Tuning a minibinder against a bacterial enoyl-CoA hydratase/isomerase family protein

The target was a bacterial protein of the enoyl-CoA hydratase/isomerase family, or possibly one domain of it: MLPWTMKKPVIAAVQGHVMGGGCELVMLCDLTIAADNASFGEPEVRFSSVGPALVMPMIIGYKKARELLYFGDTIDAGTALALGMVNRVVPLAELREASLRWAKRLSLISPEALYATKRAINRGADAAGFRTAIYAGLDVVGPLYATKTEFGQKFREMVATEGVPAAVRWRAAQFKE

The starting design was a 63-residue minibinder: HDDDVLLVEFIPPADPEDYDKILAIAKHVNGEEEREFTILFDGINYYVYDEDGKEVPLEEVFQ

Folding the sequences together gives this model.
Amino acid sequence: MLPWTMKKPVIAAVQGHVMGGGCELVMLCDLTIAADNASFGEPEVRFSSVGPALVMPMIIGYKKARELLYFGDTIDAGTALALGMVNRVVPLAELREASLRWAKRLSLISPEALYATKRAINRGADAAGFRTAIYAGLDVVGPLYATKTEFGQKFREMVATEGVPAAVRWRAAQFKE
Amino acid sequence: HDDDVLLVEFIPPADPEDYDKILAIAKHVNGEEEREFTILFDGINYYVYDEDGKEVPLEEVFQ
Repeated sequence: MLPWTMKKPVIAAVQGHVMGGGCELVMLCDLTIAADNASFGEPEVRFSSVGPALVMPMIIGYKKARELLYFGDTIDAGTALALGMVNRVVPLAELREASLRWAKRLSLISPEALYATKRAINRGADAAGFRTAIYAGLDVVGPLYATKTEFGQKFREMVATEGVPAAVRWRAAQFKE
Repeated sequence: HDDDVLLVEFIPPADPEDYDKILAIAKHVNGEEEREFTILFDGINYYVYDEDGKEVPLEEVFQ
């Protein structure tokens, strides 16, 4: 929750594949600017897992969030923009400079006014159940993560027998397709 | 400082199959002095380093 609760505005600049926990972290930032090669998704259900679906419905609505989360599909930057998941899309070569200009523009605005505005928005979201929904979602995923310790055990065993590089390749292979 | 904006640049892993690994550069923009942090998430734990390479708590990025 740190980007959400921080007094200062947080701008996320993203490129390439923004998946799983990375996607959730980006959605907790105040603003997002994306490169045109960006794609977004939470593919955990494809791996018999429950991903962190805690934030997405509040950002893009329940129908689109369920579609992305149930099927585990990805969307491109243009679709993310149309859904309100990101604020701007720029060519990849321009991302760093555009994001820095955007941050500098925002820094010229009164910090007190920005903090009060962010706090008012976040208090409104809390009143609509945003924070409660996140904690309720964590109660669901906690038991599932406990049953997934087999993956962790297999990873440790692979490290012990074949070394770290082999274990990393093995783990990556479990999430192909 | 109070007039800073936090800019977080997310850098995708070279291998798309490592999508649960996160590399990010967090910058405090338009303060008297830019503070930069490198954030690495290896799928389980966060590791955060300041500009000098010293490991710091994740919370320091957001203060």

All structures and binding changes described here were predicted by computation, and none was observed experimentally.

The binder's first strand paired with a target strand, its Leu6, Val8 and Phe10 making backbone hydrogen bonds along the target's Pro9, Ile11 and Ala13. Binder Val5, Leu7 and Val29 rested against the target helix carrying Ala103, while binder Asp4 and Glu9 formed salt bridges with target Lys8 and Arg96, respectively. Each candidate was made from, and compared with, the best design so far, called the reference.

1. The binder with V8I and I22F was predicted to be a stronger hit than the starting design, and became the reference. Binder Ile8 kept the strand pairing and added contact with target Val10. Binder Ile22 had only grazed target Gly22, whereas Phe22 lay against Gly22 and Leu25. Both larger side chains plausibly buried more nonpolar surface, but their contributions were not separated.

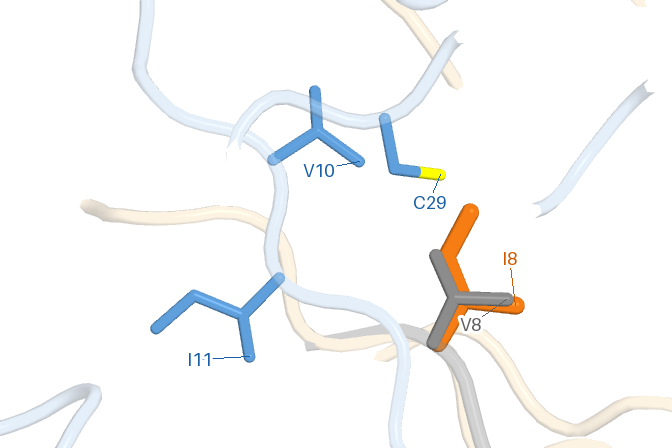
V8I near target Val10, Ile11 and Cys29, with the old binder overlaid on the new pose, the old side chain gray, the new one orange and target residues blue. In every panel, a dashed line is a polar contact in that particular model; some don't hold up in repeat predictions, and the text doesn't count them.

2. Computed for L7R: weaker binding to the target. Binder Leu7 had nestled against target Ile11, Ser99 and Leu100. Arginine hydrogen-bonded to Ser99, but left Ile11 and brought a positive charge near target Arg96. Repulsion and poorer packing probably outweighed the new bond, and leucine stayed.

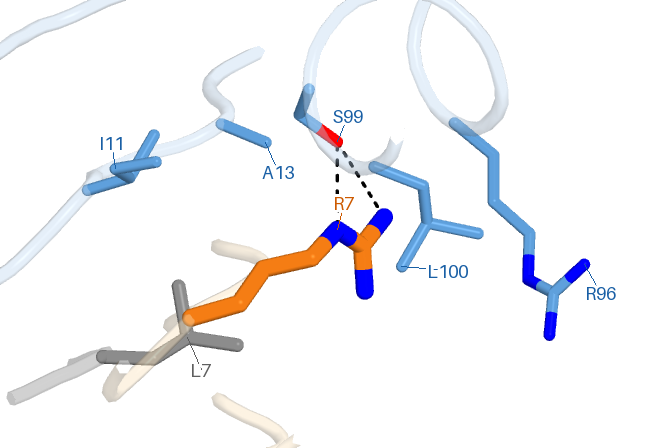
L7R among target Ile11, Ala13, Arg96, Ser99 and Leu100.

3. With E17R in place, the modelled target was engaged about as well as by the reference. Neither side chain at this binder loop position made lasting contact with the target, which may explain why reversing the charge mattered little here. The reference was unchanged.

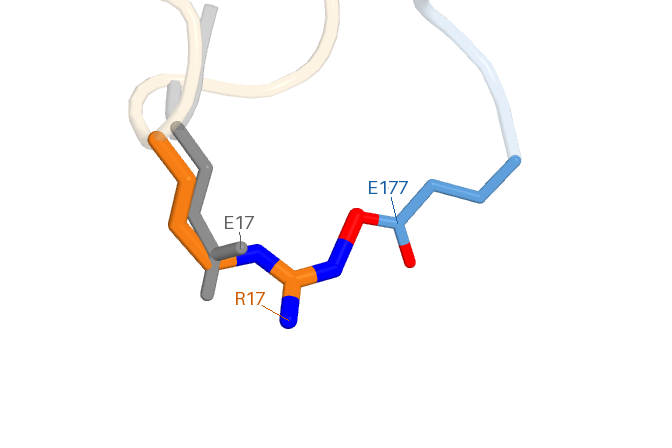
E17R shown with target Glu177.

4. Adding L6I was expected to make binding much the same. Although the pose shifted, binder Ile6 touched target Met6 and Val10 as leucine had, and kept the backbone bonds to target Pro9 and Ile11. The two isomers appeared interchangeable here, and leucine was retained.

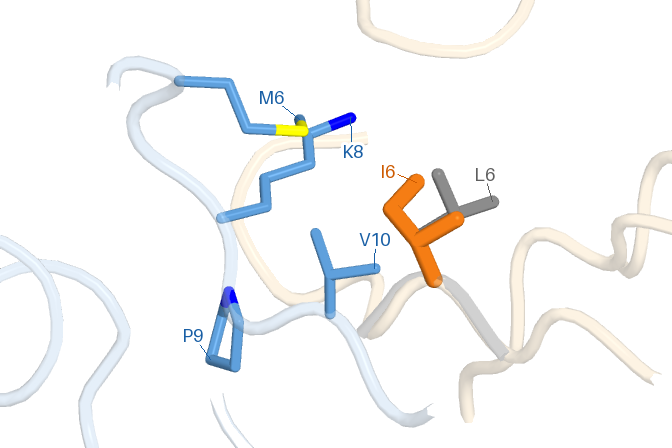
L6I beside target Met6, Lys8, Pro9 and Val10, with the old binder overlaid on the new pose.

5. In a word, the prediction for H28N was better. On the binder's second strand, His28 had merely brushed target Met6, whereas Asn28 hydrogen-bonded to target Lys8, a good partner for its amide oxygen. The pose shifted: binder Phe10 reached target Cys29, binder Tyr19 met target Gly20, and binder Glu34 formed a salt bridge with target Arg96, while binder Asp4 let go of Lys8. The gain may have reflected this whole rearrangement, and H28N was carried forward.

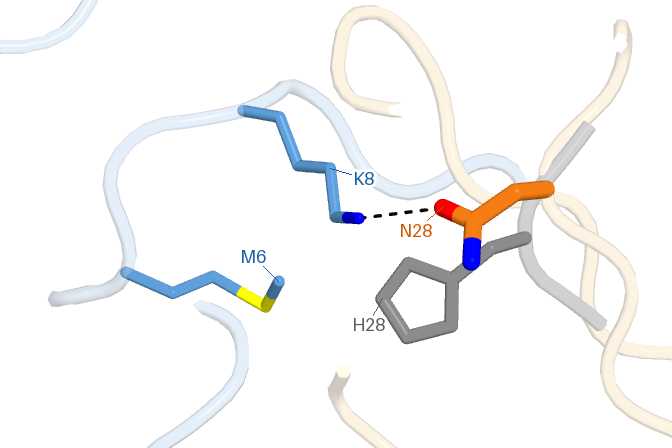
H28N beside target Met6 and Lys8.

6. Y46L seemed to hurt predicted binding badly, and was dropped. Tyr46, on the binder's fourth strand, had covered target Gly21 and Leu25 and hydrogen-bonded to the Gly21 backbone. Leucine, shorter and without a hydroxyl, held none of these. The pose moved and the contacts just gained by binder Phe10, Tyr19 and Glu34 disappeared, suggesting that the tyrosine was an anchor.

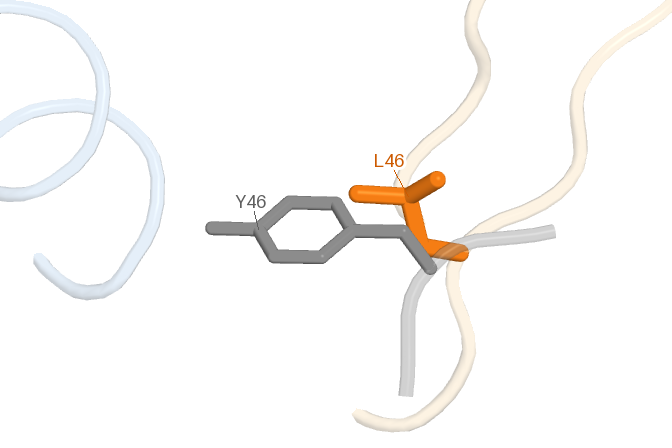
Y46L with the old binder overlaid on the new pose and no target residue near enough to draw.

7. The binder with I8V and E9D was a comparable hit in the prediction, so the reference stood. Binder Val8 kept its backbone bonds but lost target Val10, and the shorter Asp9 gave up the salt bridge to target Arg96. Binder Tyr19 also left target Gly20. These contacts appeared dispensable in this setting.

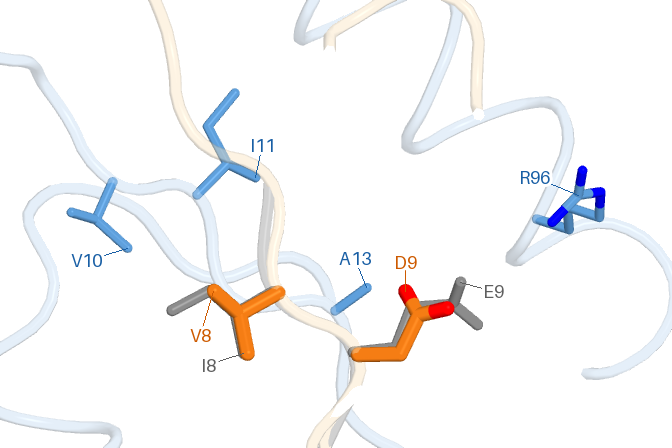
I8V and E9D with target Val10, Ile11, Ala13 and Arg96.

8. For P13H with P16Y, the computation gave weaker binding, and neither was kept. Both binder prolines had engaged target His17, Pro13 through a backbone hydrogen bond. Binder His13 found no stable partner, and Tyr16 met target Val168 instead. Proline restricts backbone motion, so the loop may have lost a useful shape, though neither mutation could be blamed alone.

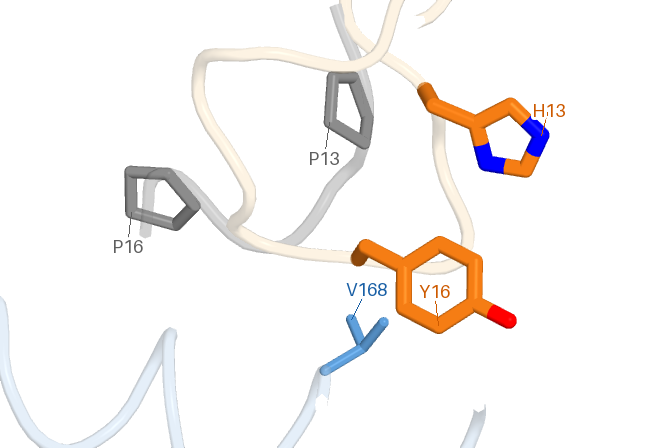
P13H and P16Y with target Val168, the old binder overlaid on the new pose.

9. With V5I and L6V in place, predicted engagement was about as good as that of the reference, which was retained. Binder Ile5 traded target Ala103 for Pro9, and binder Val6 preserved the strand pairing. Elsewhere, binder Asp4 gained a hydrogen bond to target Tyr115 while binder Ile8 and Val29 lost some packing. Modest aliphatic exchanges seemed tolerable in this combination.

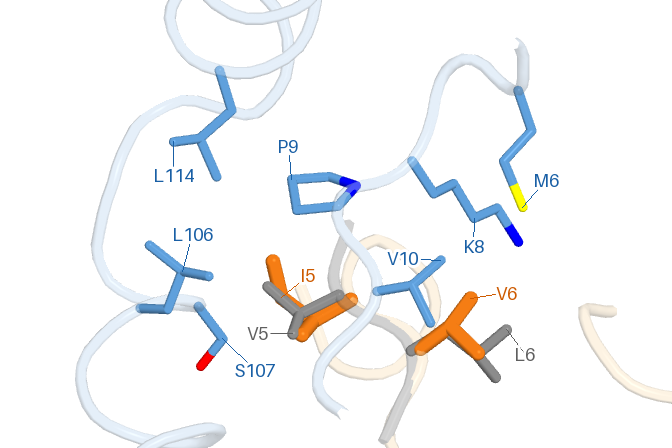
V5I and L6V among target Met6, Lys8, Pro9, Val10, Leu106, Ser107 and Leu114.

10. Adding F41R was expected to make binding weaker. Phe41, on the binder's third strand, had rested on target Gly21 and Pro52. Arginine kept Gly21 and formed a salt bridge with target Glu24, but lost Pro52. The charge pair apparently could not replace a ring lying against proline, so phenylalanine stayed.

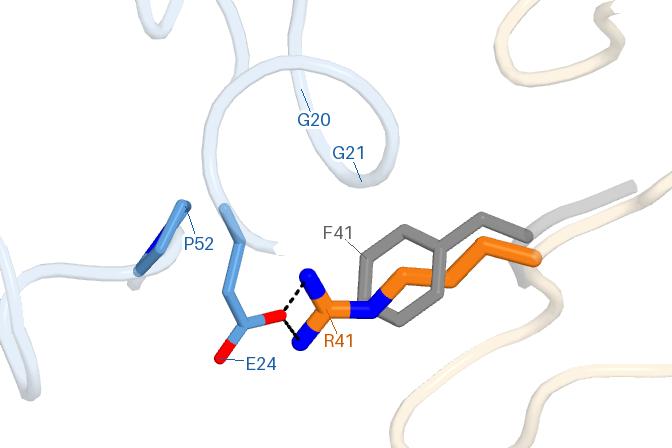
F41R near target Gly20, Gly21, Glu24 and Pro52.

11. Summed up briefly, the prediction for L7W was far worse. Binder Trp7 still touched target Ser99 and Leu100 and reached Arg96, but both it and binder Val5 lost target Ile11. The indole was probably too bulky to sit where leucine fitted, between the target's strand and helix, and it was discarded.

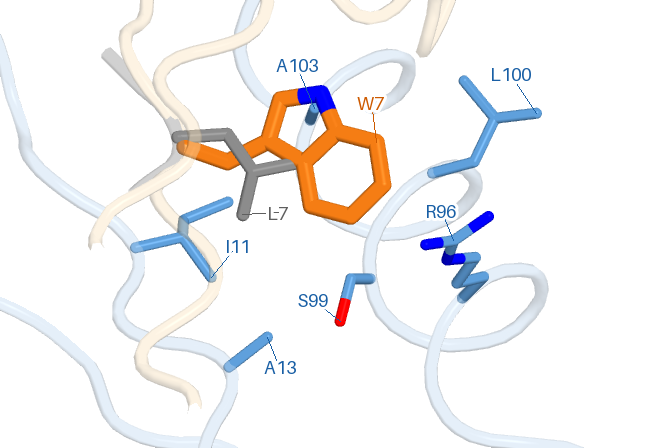
L7W among target Ile11, Ala13, Arg96, Ser99, Leu100 and Ala103.

12. D4L appeared to hurt modelled binding severely, and was set aside. Binder Leu4 kept target Pro111 and added Ser107, so the local contacts did not explain the result. The accompanying change of pose may have mattered more: despite a new salt bridge from binder Glu17 to target Arg169, binder Pro12 and Pro16 left target His17, and binder Phe10 left target Cys29.

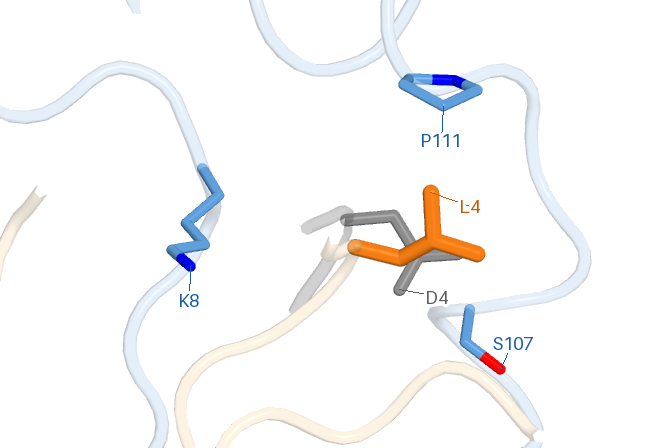
D4L near target Lys8, Ser107 and Pro111.

13. The binder with E17R was predicted to be a stronger hit, and became the reference. Where binder Glu17 had lacked a partner, Arg17 lay against target Phe175 and hydrogen-bonded to its backbone. Binder His1 also gained a backbone bond to target Lys8. The same mutation had been neutral in candidate 3, so the pose adopted with H28N may have brought Phe175 within reach of the long side chain.

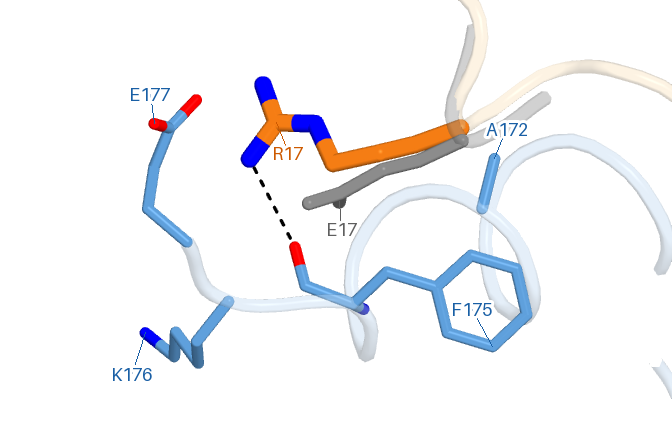
E17R with target Ala172, Phe175, Lys176 and Glu177.

14. Computed for V5W with P12Q: much weaker binding, and neither was kept. Binder Val5 had been tucked among target Pro9, Ile11, Ala103, Leu106 and Ser107, and binder Pro12 had lain along target Gln15 to His17. The candidate could not be placed reliably on the target, so crowding by tryptophan and loosening of the loop remained conjectures.

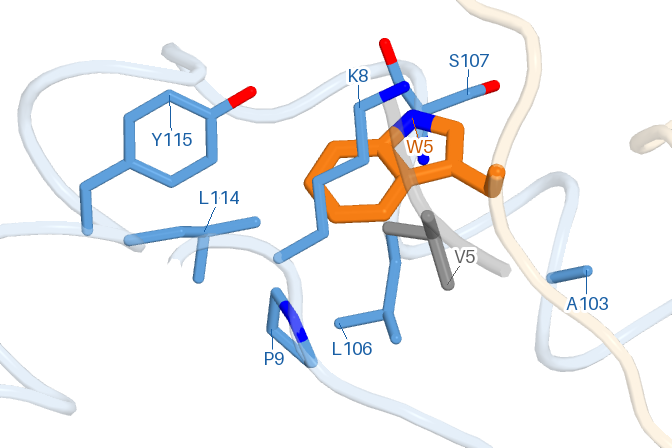
V5W with target Lys8, Pro9, Ala103, Leu106, Ser107, Leu114 and Tyr115.

15. With F10M and F22L in place, the modelled target was engaged far worse than by the reference. Binder Met10 kept its backbone bond and touched target Gly22 but lost Ala12 and Cys29. Binder Leu22 lost target Leu25 and scarcely reached Gly22, and the pose shifted. Removing both rings probably left this nonpolar patch underfilled, and the phenylalanines stayed.

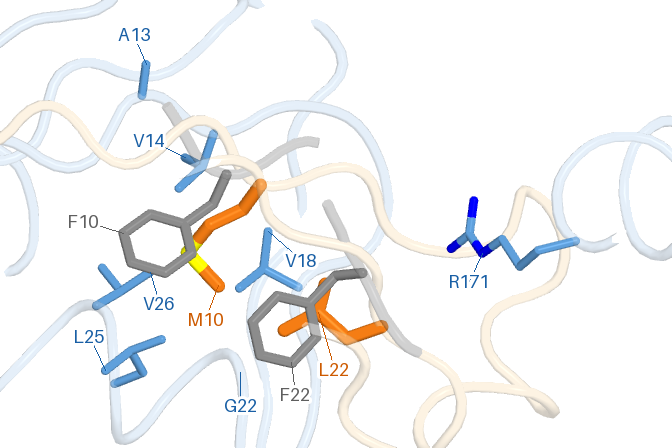
F10M and F22L with target Ala13, Val14, Val18, Gly22, Leu25, Val26 and Arg171, the old binder overlaid on the new pose.

16. Adding F22L alone was expected to make binding much weaker, and it was dropped. Binder Leu22 touched target Gly22 but again missed Leu25. The pose moved, and binder Phe10 and Tyr19 lost target Cys29 and Pro43, respectively. This mutation therefore sufficed for a large loss, plausibly because leucine, like the original isoleucine, lacked the ring's reach. The cost of F10M remained unknown.

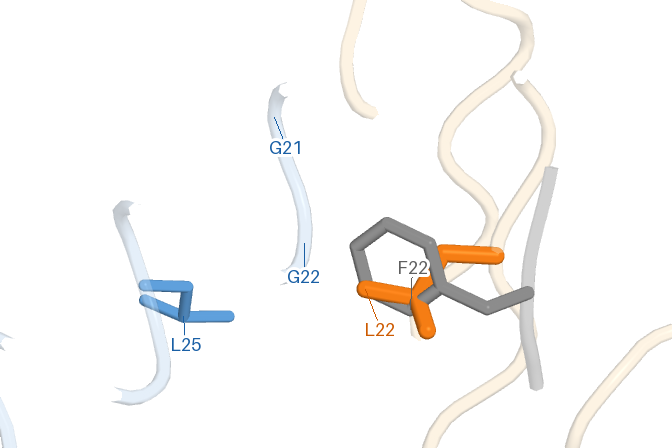
F22L beside target Gly21, Gly22 and Leu25.

17. The one-word forecast for N28T was worse. Binder Thr28 lost the hydrogen bond to target Lys8 and found no replacement, although binder Leu6 and Val29 gained some packing. Threonine's hydroxyl sits closer to the backbone than asparagine's amide and perhaps could not reach. Asparagine was retained.

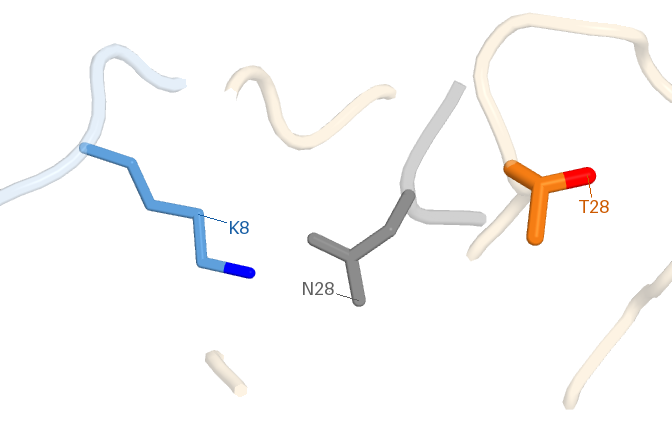
N28T beside target Lys8.

18. L6V with I25L seemed to hurt predicted binding greatly, leaving the reference unchanged. Binder Val6 kept leucine's contacts, and binder position 25 had no persistent target contact before or after. Yet the pose shifted, restoring the salt bridge from binder Asp4 to target Lys8 but separating binder Phe10, Glu34 and Leu40 from target Cys29, Arg96 and Val168. Since L6V had been tolerated in candidate 9, I25L may have disturbed the binder's own packing, though it was never tested alone.

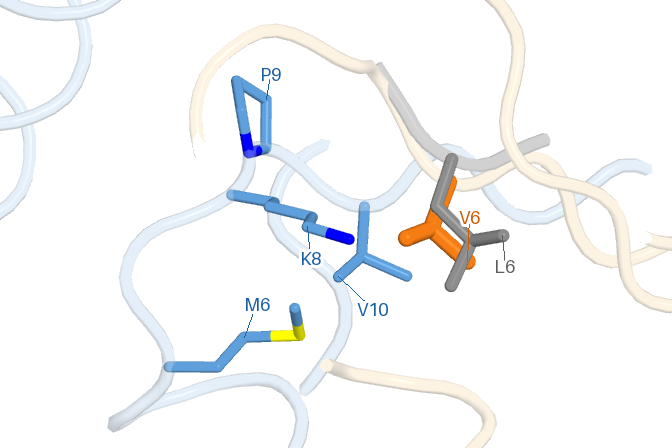
L6V beside target Met6, Lys8, Pro9 and Val10.

The best design was candidate 13, carrying V8I, E17R, I22F and H28N. Its interface was modelled with confidence, and it was predicted to bind far better than the starting design.

Final sequence: HDDDVLLIEFIPPADPRDYDKFLAIAKNVNGEEEREFTILFDGINYYVYDEDGKEVPLEEVFQ

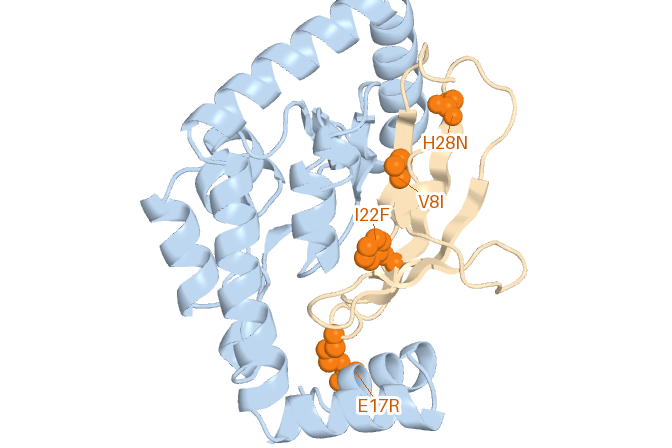
The whole final complex, with the target pale blue, the binder pale orange and side chains that differ from the start as orange spheres.

The predictions favored a binder that paired its Leu6 to Phe10 strand with the target's Pro9 to Ala13, using moderately sized aliphatic side chains at positions 5 to 8, especially leucine at 7. They favored aromatic rings over the target's Gly21 to Val26 region, supplied by binder Phe10, Phe22, Phe41 and Tyr46, with single mutations supporting the last three. The preferred polar groups were binder Asn28 for target Lys8 and, once Asn28 was present, binder Arg17 for the backbone of target Phe175.

On the binder, the predictions disfavored arginine or tryptophan at 7, arginine at 41, threonine at 28, and leucine at 4, 22 or 46. Paired mutations also suggested caution with bulk at 5, the loop prolines and Ile25. A new contact was no guarantee of improvement, and generally did not pay when established packing was lost.